Our starting design was an antibody Fv, modelled against a type II toxin-antitoxin system RelE/ParE family toxin from Actinomycetes. Every structure and binding outcome here was computed, not measured.

The target: MAPPFVLAFSVEAQQTLVDLKRPQHGKKKKKVDKALKLLQDAGPGYPGLNSHKLNGLTGPGGADLWDSYVENNTPSAWRIYWVYGDNDYIFVVEIGPHK

The starting design: VH: QVQLVQSGAEVKKPGSSVKVSCKASGGSSRAYAISWVRQAPGQGLEYLGDIELFPGVAIYNQKFKGRVTITADKSTSTAYMELSSLRSEDTAVYYCARGLIYIIGGGERLYWGQGTMVTVSS VL: DVVMTQSPLSLPVTLGQPASISCRSSQSLEPDYGDTFLYWFQQRPGQSPRRLIYKVSNRDSGVPDRFSGSGSGTDFTLKISRVEAEDVGVYYCMQSDLLPATFGQGTKLEIK

In silico complex, binder last:
């Protein structure tokens, strides 16, 4: 499994992408777009994404849940939550603030 | 070589419901969506909704005002579309499709079911 | 919902000549990380639709290079550089950039 990856999105993640197109979210949209492009083109191992497996959490099909950074590590910083799919797919489960 | 096989044609009365199945077979199938599209005779294509088999969540075109329900059975790789409170204008060929939406970064191949004719008449 | 308006609705073309089909959206289709989810489909009589173009300008596998797509914002175009007999059919644009996905009304391409 090597980049480029194919990104697929959950219903919730797609709704977030649509909401980010509103003018008031322009700065956040640019950060999310950059992180998604890195995830696709360079893969989860790109240092700036700081990707981590979330111990004890699983996503679709019982796959290990991962997060990657959208913003610098702060308590409310946005993250991309995702799982590995088959072959070179990544399934994005959620995009939003760290809880 | 993915194949999508739909249930057979149906003739329904106004006010009743129809449930169309779409069984996926062949190839490798993982986190993907099944979309439903219809086409009335001599008319264009209309999106109804889709469902992702993982986690099994559906999106609907609100035009159908809650008359459409899309579900899936992961154990049989089968998606279902149910349309209730049928009207004569619901007469159409109903298609399922894989690869219609939800692909970013590259093109997944598009696969269509053979279509299911639903005729609504009194 | 986003309304996709195609023009022309009927397009008679002489074999070997170019053809152009326009698709206009009622709302701007803003990109997601550089990509706009705007598609072109071809449907022959009695057949399921075939995807020609994905994300504005990318040809699907097996689509001849005489087909091309372009555009941004609200205005998108499908071009056929030299029409062949096998190109007869109805062409649809579709967007899935905004929810729900919506199709244009279709353009019937005929050989005159």
């Amino acid at each position: 499994m090597a980049p480029p990856f194919v990104l697929a999105f959950s219903v919730e993640a797609q709704q977030t992408l649509v909401d980010l197109k509103r003018p008031q979210h322009g700065k956040k949209k640019k950060k999310v777009d950059k992180a998604l492009k890195l995830l696709q083109d360079a893969g989860p191992g790109y240092p700036g994404l700081n990707s981590h497996k979330l111990n004890g959490l699983t996503g679709p099909g019982g796959a290990d849940l991962w997060d990657s950074y959208v913003e610098n590590n702060t308590p409310s910083a946005w993250r991309i939550y995702w799982v590995y799919g088959d072959n070179d797919y990544i399934f994005v489960v959620e995009i939003g603030p760290h809880k | 070589q993915v194949q999508l096989v739909q249930s057979g044609a149906e003739v329904k009365k106004p006010g009743s419901s129809v449930k169309v199945s779409c069984k996926a077979s062949g190839g490798s199938s993982r986190a993907y969506a099944i979309s439903w599209v219809r086409q009335a005779p001599g008319q264009g294509l209309e999106y109804l909704g889709d469902i992702e088999l993982f986690p099994g969540v559906a999106i609907y075109n609100q035009k159908f005002k809650g008359r459409v329900t899309i579900t899936a059975d992961k154990s049989t790789s089968t998606a279902y579309m149910e349309l209730s409170s049928l009207r004569s204008e619901d007469t159409a060929v109903y298609y399922c499709a894989r690869g219609l939406i939800y692909i970013i970064g590259g093109g997944e191949r598009l696969y269509w079911g053979q279509g299911t004719m639903v005729t609504v008449s009194s | 919902d986003v309304v996709m308006t195609q023009s022309p609705l009927s397009l008679p073309v002489t074999l070997g000549q170019p053809a152009s089909i326009s698709c206009r959206s009622s709302q701007s289709l803003e990109p997601d990380y550089g990509d706009t989810f705007l598609y072109w489909f071809q449907q022959r009589p009695g057949q399921s639709p075939r995807r020609l173009i994905y994300k504005v300008s990318n040809r699907d596998s097996g689509v001849p290079d005489r087909f091309s797509g372009s555009g941004s914002g609200t205005d998108f175009t499908l071009k056929i550089s030299r029409v062949e007999a096998e190109d007869v059919g109805v062409y649809y644009c579709m967007q899935s950039d905004l929810l729900p996905a919506t199709f244009g009304q279709g353009t019937k391409l005929e050989i005159k």

Binder residues carry H: or L: for the heavy or light chain, numbered sequentially along each, and residues without a prefix belong to the target.

The light chain lay against the target's helices, where L:Asp32 and L:Asp97 formed salt bridges with Lys21 and L:Tyr33 nestled among Asp33, Leu36, Lys37 and Gln40. The heavy chain covered Val11 and Pro60 with CDR-H2, while CDR-H3 reached the strand carrying Leu7 and Phe9. Each round compared one mutation with the incumbent, the best design so far.

## Round 1: L:Pro31Thr

Under L:Pro31Thr, predicted affinity went down sharply. The backbone of this CDR-L1 proline had hydrogen-bonded to Lys29. The variant could not be placed reliably, so we can only suspect that proline's rigid ring helped shape the loop.

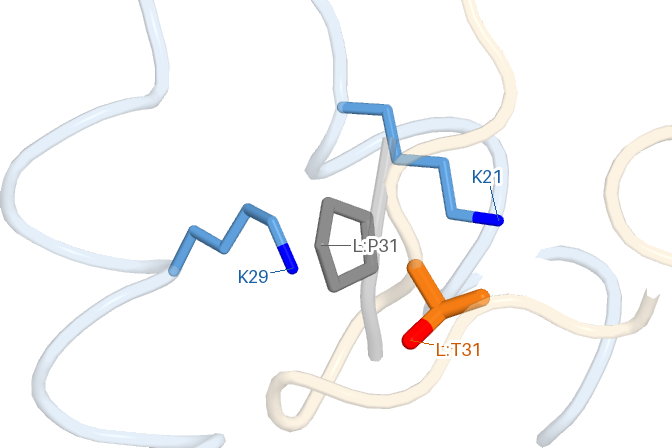
L:Pro31Thr overlaid on the earlier pose, with the old side chain gray, the new one orange, and target residues Lys21 and Lys29 blue. Throughout, dashed lines are the polar contacts of just the one model drawn; the text follows the consensus of the predictions, so the two can differ.

## Round 2: H:Ile101Gly

With H:Ile101Gly, the modelled association seemed to improve, and the mutation was kept. Neither residue made a lasting target contact, but the pose shifted. H:Ile104 let go of Leu7 and Phe9, L:Tyr33 reached Leu7, and H:Ser28 replaced H:Arg30 at Asp86. Glycine may have freed CDR-H3 to settle differently.

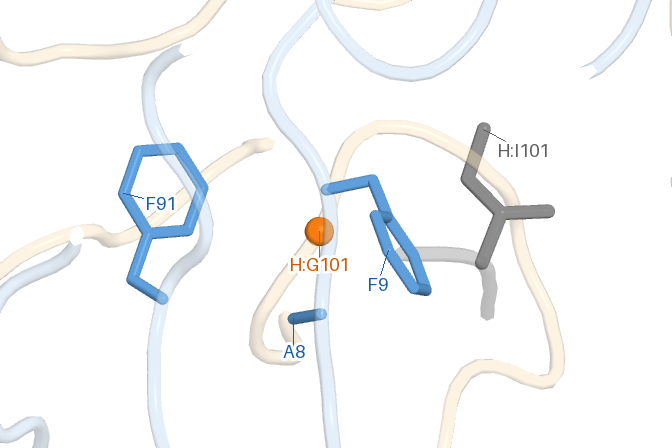
H:Ile101Gly near Ala8, Phe9 and Phe91, with the old binder overlaid on the new pose.

## Round 3: H:Pro55Arg

The H:Pro55Arg variant was a better predicted binder than the incumbent, and took its place. In CDR-H2, proline had made no stable contact, whereas arginine brushed Ser10, Pro60, Phe91 and Val93. The H:Ser28 bond to Asp86 disappeared. Longer reach or a freer backbone may have helped, though such faint contacts explained little.

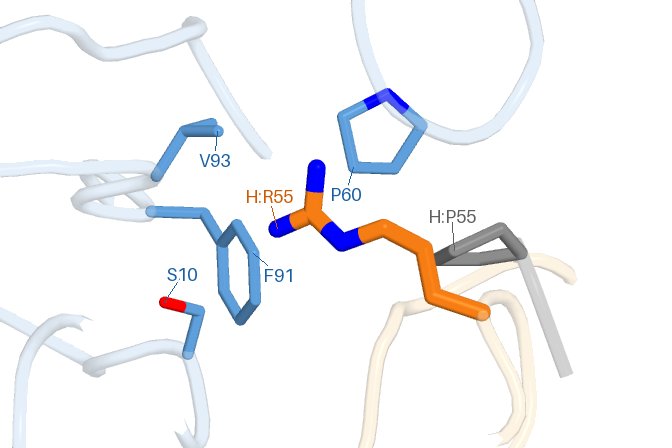
H:Pro55Arg beside Ser10, Pro60, Phe91 and Val93.

## Round 4: L:Pro31Asp

From what the model said, L:Pro31Asp likely diminished binding greatly. The backbone bond to Lys29 gave way to a glancing touch, and L:Tyr33 lost its backbone bond to Asp33. An acid near a lysine sounds attractive, but as with threonine, loop shape probably mattered more.

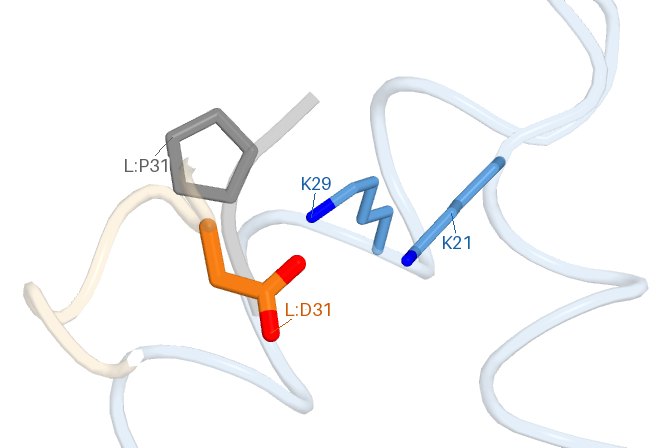
L:Pro31Asp beside Lys21 and Lys29.

## Round 5: L:Asp32Val

Next came the binder carrying L:Asp32Val, which underperformed the incumbent in predicted binding. This CDR-L1 aspartate had paired with Lys21 while sitting near the like-charged Asp33. Valine rested against Leu17 instead, and apparently neither that contact nor relief from repulsion repaid the lost salt bridge.

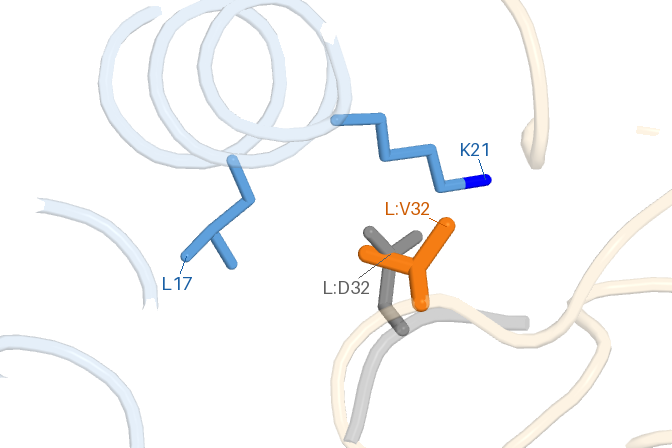
L:Asp32Val near Leu17 and Lys21, with the old binder overlaid on the new pose.

## Round 6: L:Leu98Ile

The L:Leu98Ile variant looked, in the model, like a worse binder than the incumbent. In CDR-L3, leucine had grazed Val18 and Lys21, and isoleucine grazed only Lys21. The heavy chain gained hydrogen bonds elsewhere, so the contacts gave no clear explanation.

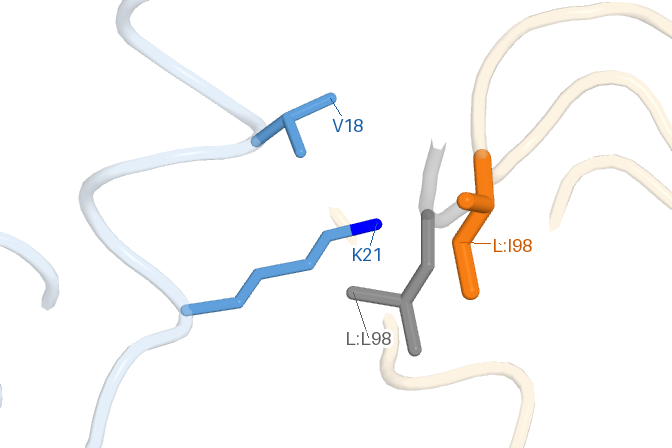
L:Leu98Ile beside Val18 and Lys21.

## Round 7: L:Tyr33Phe

Under L:Tyr33Phe, computed affinity held about steady, and the incumbent stayed. Phenylalanine kept the packing against Leu7, Phe9, Asp33, Leu36, Lys37 and Gln40, along with the backbone bond to Asp33. In this setting, the ring seemed to do the work without the hydroxyl.

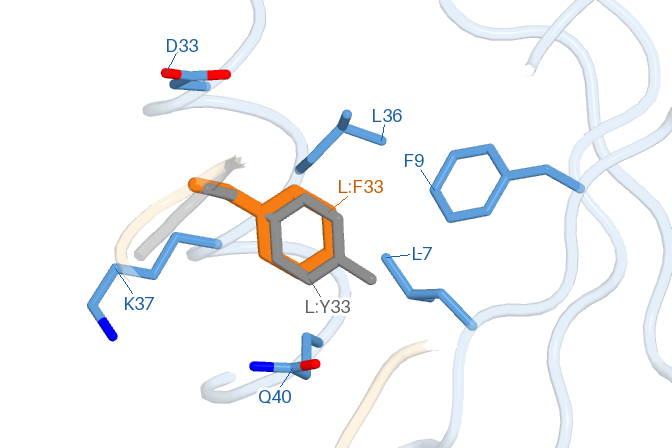
L:Tyr33Phe among Leu7, Phe9, Asp33, Leu36, Lys37 and Gln40.

## Round 8: L:Glu30Lys

With L:Glu30Lys, the predicted association seemed to hold, and the mutation was not kept. Glutamate had leaned on Lys29, while lysine lay against Lys21 and hydrogen-bonded to its backbone. Tolerating a reversal suggested that charge mattered little at this CDR-L1 position.

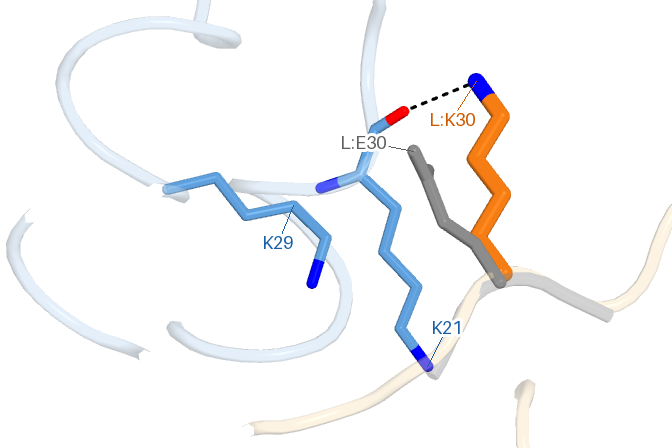
L:Glu30Lys beside Lys21 and Lys29.

## Round 9: L:Asp97Ser

Against this target, the L:Asp97Ser variant was a far worse predicted binder than the incumbent. The CDR-L3 aspartate had held Lys21 through both a salt bridge and a backbone hydrogen bond. No trustworthy pose emerged for serine, but the missing charge was a plausible cause.

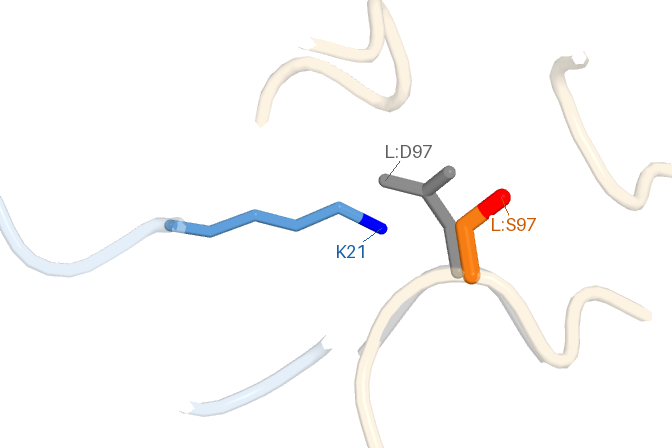
L:Asp97Ser near Lys21, with the variant overlaid on the earlier pose.

## Round 10: L:Asp32Leu

According to the model, L:Asp32Leu likely diminished binding. Leucine lay against Lys21 but could not pair with its charge, and neighbouring L:Tyr33 lost touch with Lys37. As with valine, nonpolar contact seemed a poor trade for the salt bridge.

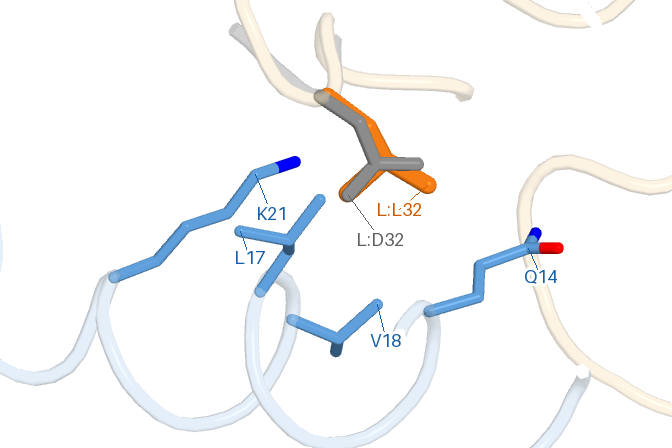
L:Asp32Leu near Gln14, Leu17, Val18 and Lys21, with the old binder overlaid on the new pose.

## Round 11: L:Asp32Tyr

Here the binder carried L:Asp32Tyr, and it fell short of the incumbent in computed binding. The ring packed against Leu17 and Lys21, but the salt bridge went, as did the backbone bond from L:Asp97 to Lys21. The added bulk may have disturbed that lysine's position.

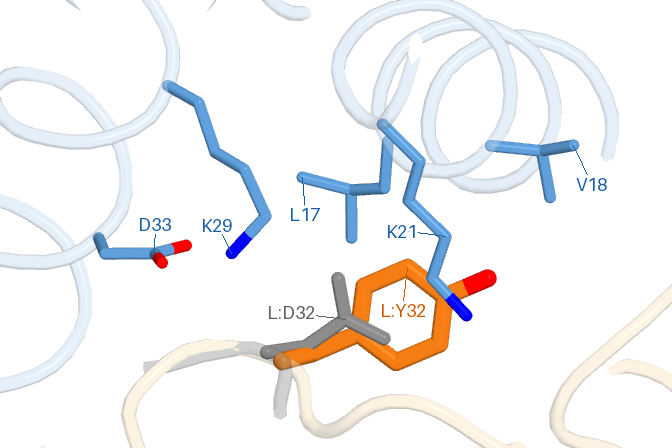
L:Asp32Tyr among Leu17, Val18, Lys21, Lys29 and Asp33.

## Round 12: H:Val57Thr

The H:Val57Thr variant looked like a better binder in the prediction, and became the incumbent. This CDR-H2 valine had rested on Val11. Threonine preserved that contact and added packing and a hydrogen bond with Glu12. It has nearly valine's shape but carries a hydroxyl, which probably suited a nonpolar patch bordered by an acid.

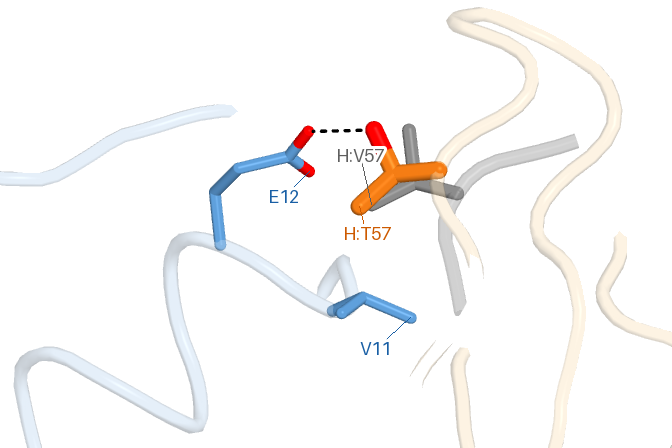
H:Val57Thr beside Val11 and Glu12.

## Round 13: L:Asp32Trp

Under L:Asp32Trp, expected affinity fell steeply. Tryptophan spread over Leu17, Val18 and Lys21 at the expense of the salt bridge. L:Pro31, L:Tyr33 and L:Asp97 also lost their backbone bonds to the target, suggesting that the large ring unseated both loops.

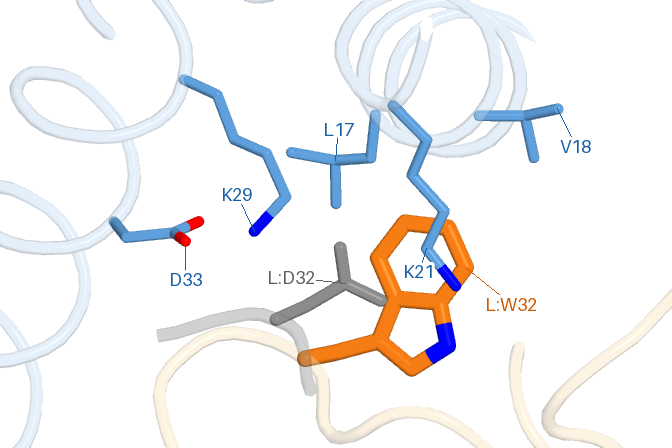
L:Asp32Trp among Leu17, Val18, Lys21, Lys29 and Asp33.

## Round 14: H:Glu108Thr

With H:Glu108Thr, the modelled association seemed to deteriorate. Both residues at this CDR-H3 position packed against Tyr89, and threonine even added a hydrogen bond to it. The contacts did not account for the decline.

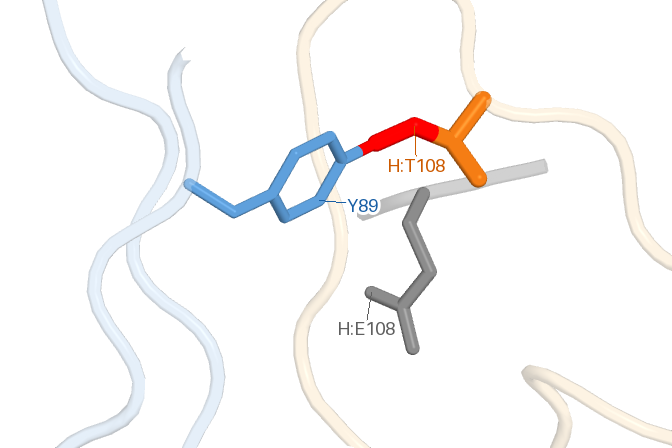
H:Glu108Thr near Tyr89, with the old binder overlaid on the new pose.

## Round 15: L:Phe37Val

The L:Phe37Val variant was predicted to be a much worse binder than the incumbent. From CDR-L1, phenylalanine had reached Phe9, Gln14 and Leu17, while valine made no consistent contact. The shorter side chain presumably left a gap over this largely hydrophobic patch.

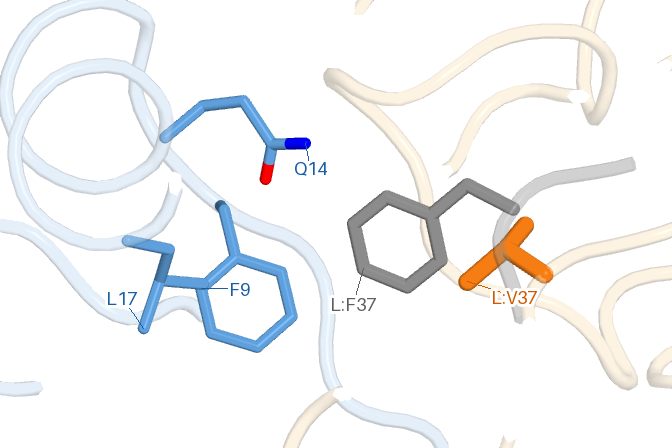
L:Phe37Val beside Phe9, Gln14 and Leu17.

## Round 16: L:Tyr33Phe

By the model's account, L:Tyr33Phe, now on an incumbent carrying H:Thr57, likely diminished binding. Phenylalanine kept the backbone bond and most of the packing, but this time lost Gln40. The hydroxyl may have helped seat the ring there, although the tie in round 7 argued against a strict requirement.

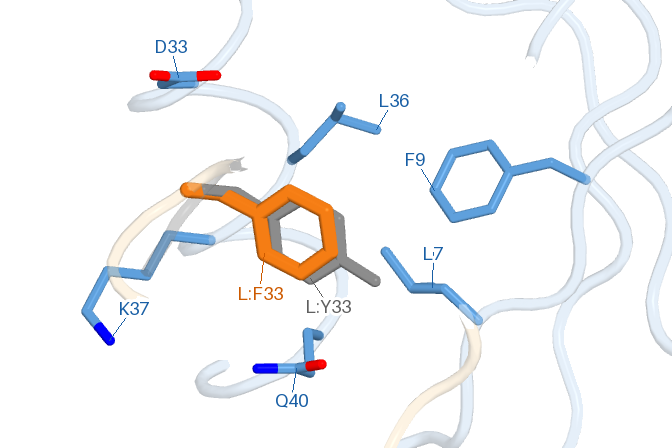
L:Tyr33Phe among Leu7, Phe9, Asp33, Leu36, Lys37 and Gln40.

## The overall best

The best design carried H:Pro55Arg/H:Val57Thr/H:Ile101Gly. It ranked far above the start in predicted binding, with an interface modelled at moderate confidence.

Its sequence: VH: QVQLVQSGAEVKKPGSSVKVSCKASGGSSRAYAISWVRQAPGQGLEYLGDIELFRGTAIYNQKFKGRVTITADKSTSTAYMELSSLRSEDTAVYYCARGLGYIIGGGERLYWGQGTMVTVSS VL: DVVMTQSPLSLPVTLGQPASISCRSSQSLEPDYGDTFLYWFQQRPGQSPRRLIYKVSNRDSGVPDRFSGSGSGTDFTLKISRVEAEDVGVYYCMQSDLLPATFGQGTKLEIK

In this complex, H:Arg55 formed salt bridges with Glu12 and Glu94, which had not appeared when it was introduced. H:Tyr102 paired backbone to backbone with Phe9.

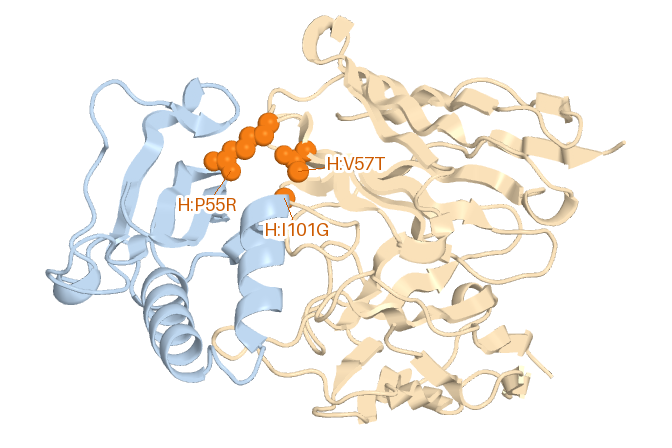
The whole final complex, with the target pale blue, the binder pale orange, and side chains that differ from the start as orange spheres.

So what did this target want? On the light chain, the predictions favored aspartates at L:32 and L:97 to hold Lys21, proline at L:31, and leucine over isoleucine at L:98. They also favored aromatic rings, with phenylalanine at L:37 over Phe9 and Leu17, and tyrosine the safer choice at L:33. Either charge was tolerated at L:30.

On the heavy chain, they favored glycine at H:101, arginine at H:55 facing the target's acids, threonine at H:57 spanning Val11 and Glu12, and glutamate over threonine at H:108. Above all, they argued against replacing the L:31 proline, shrinking L:37, or giving up either salt bridge to Lys21, even in exchange for more hydrophobic contact.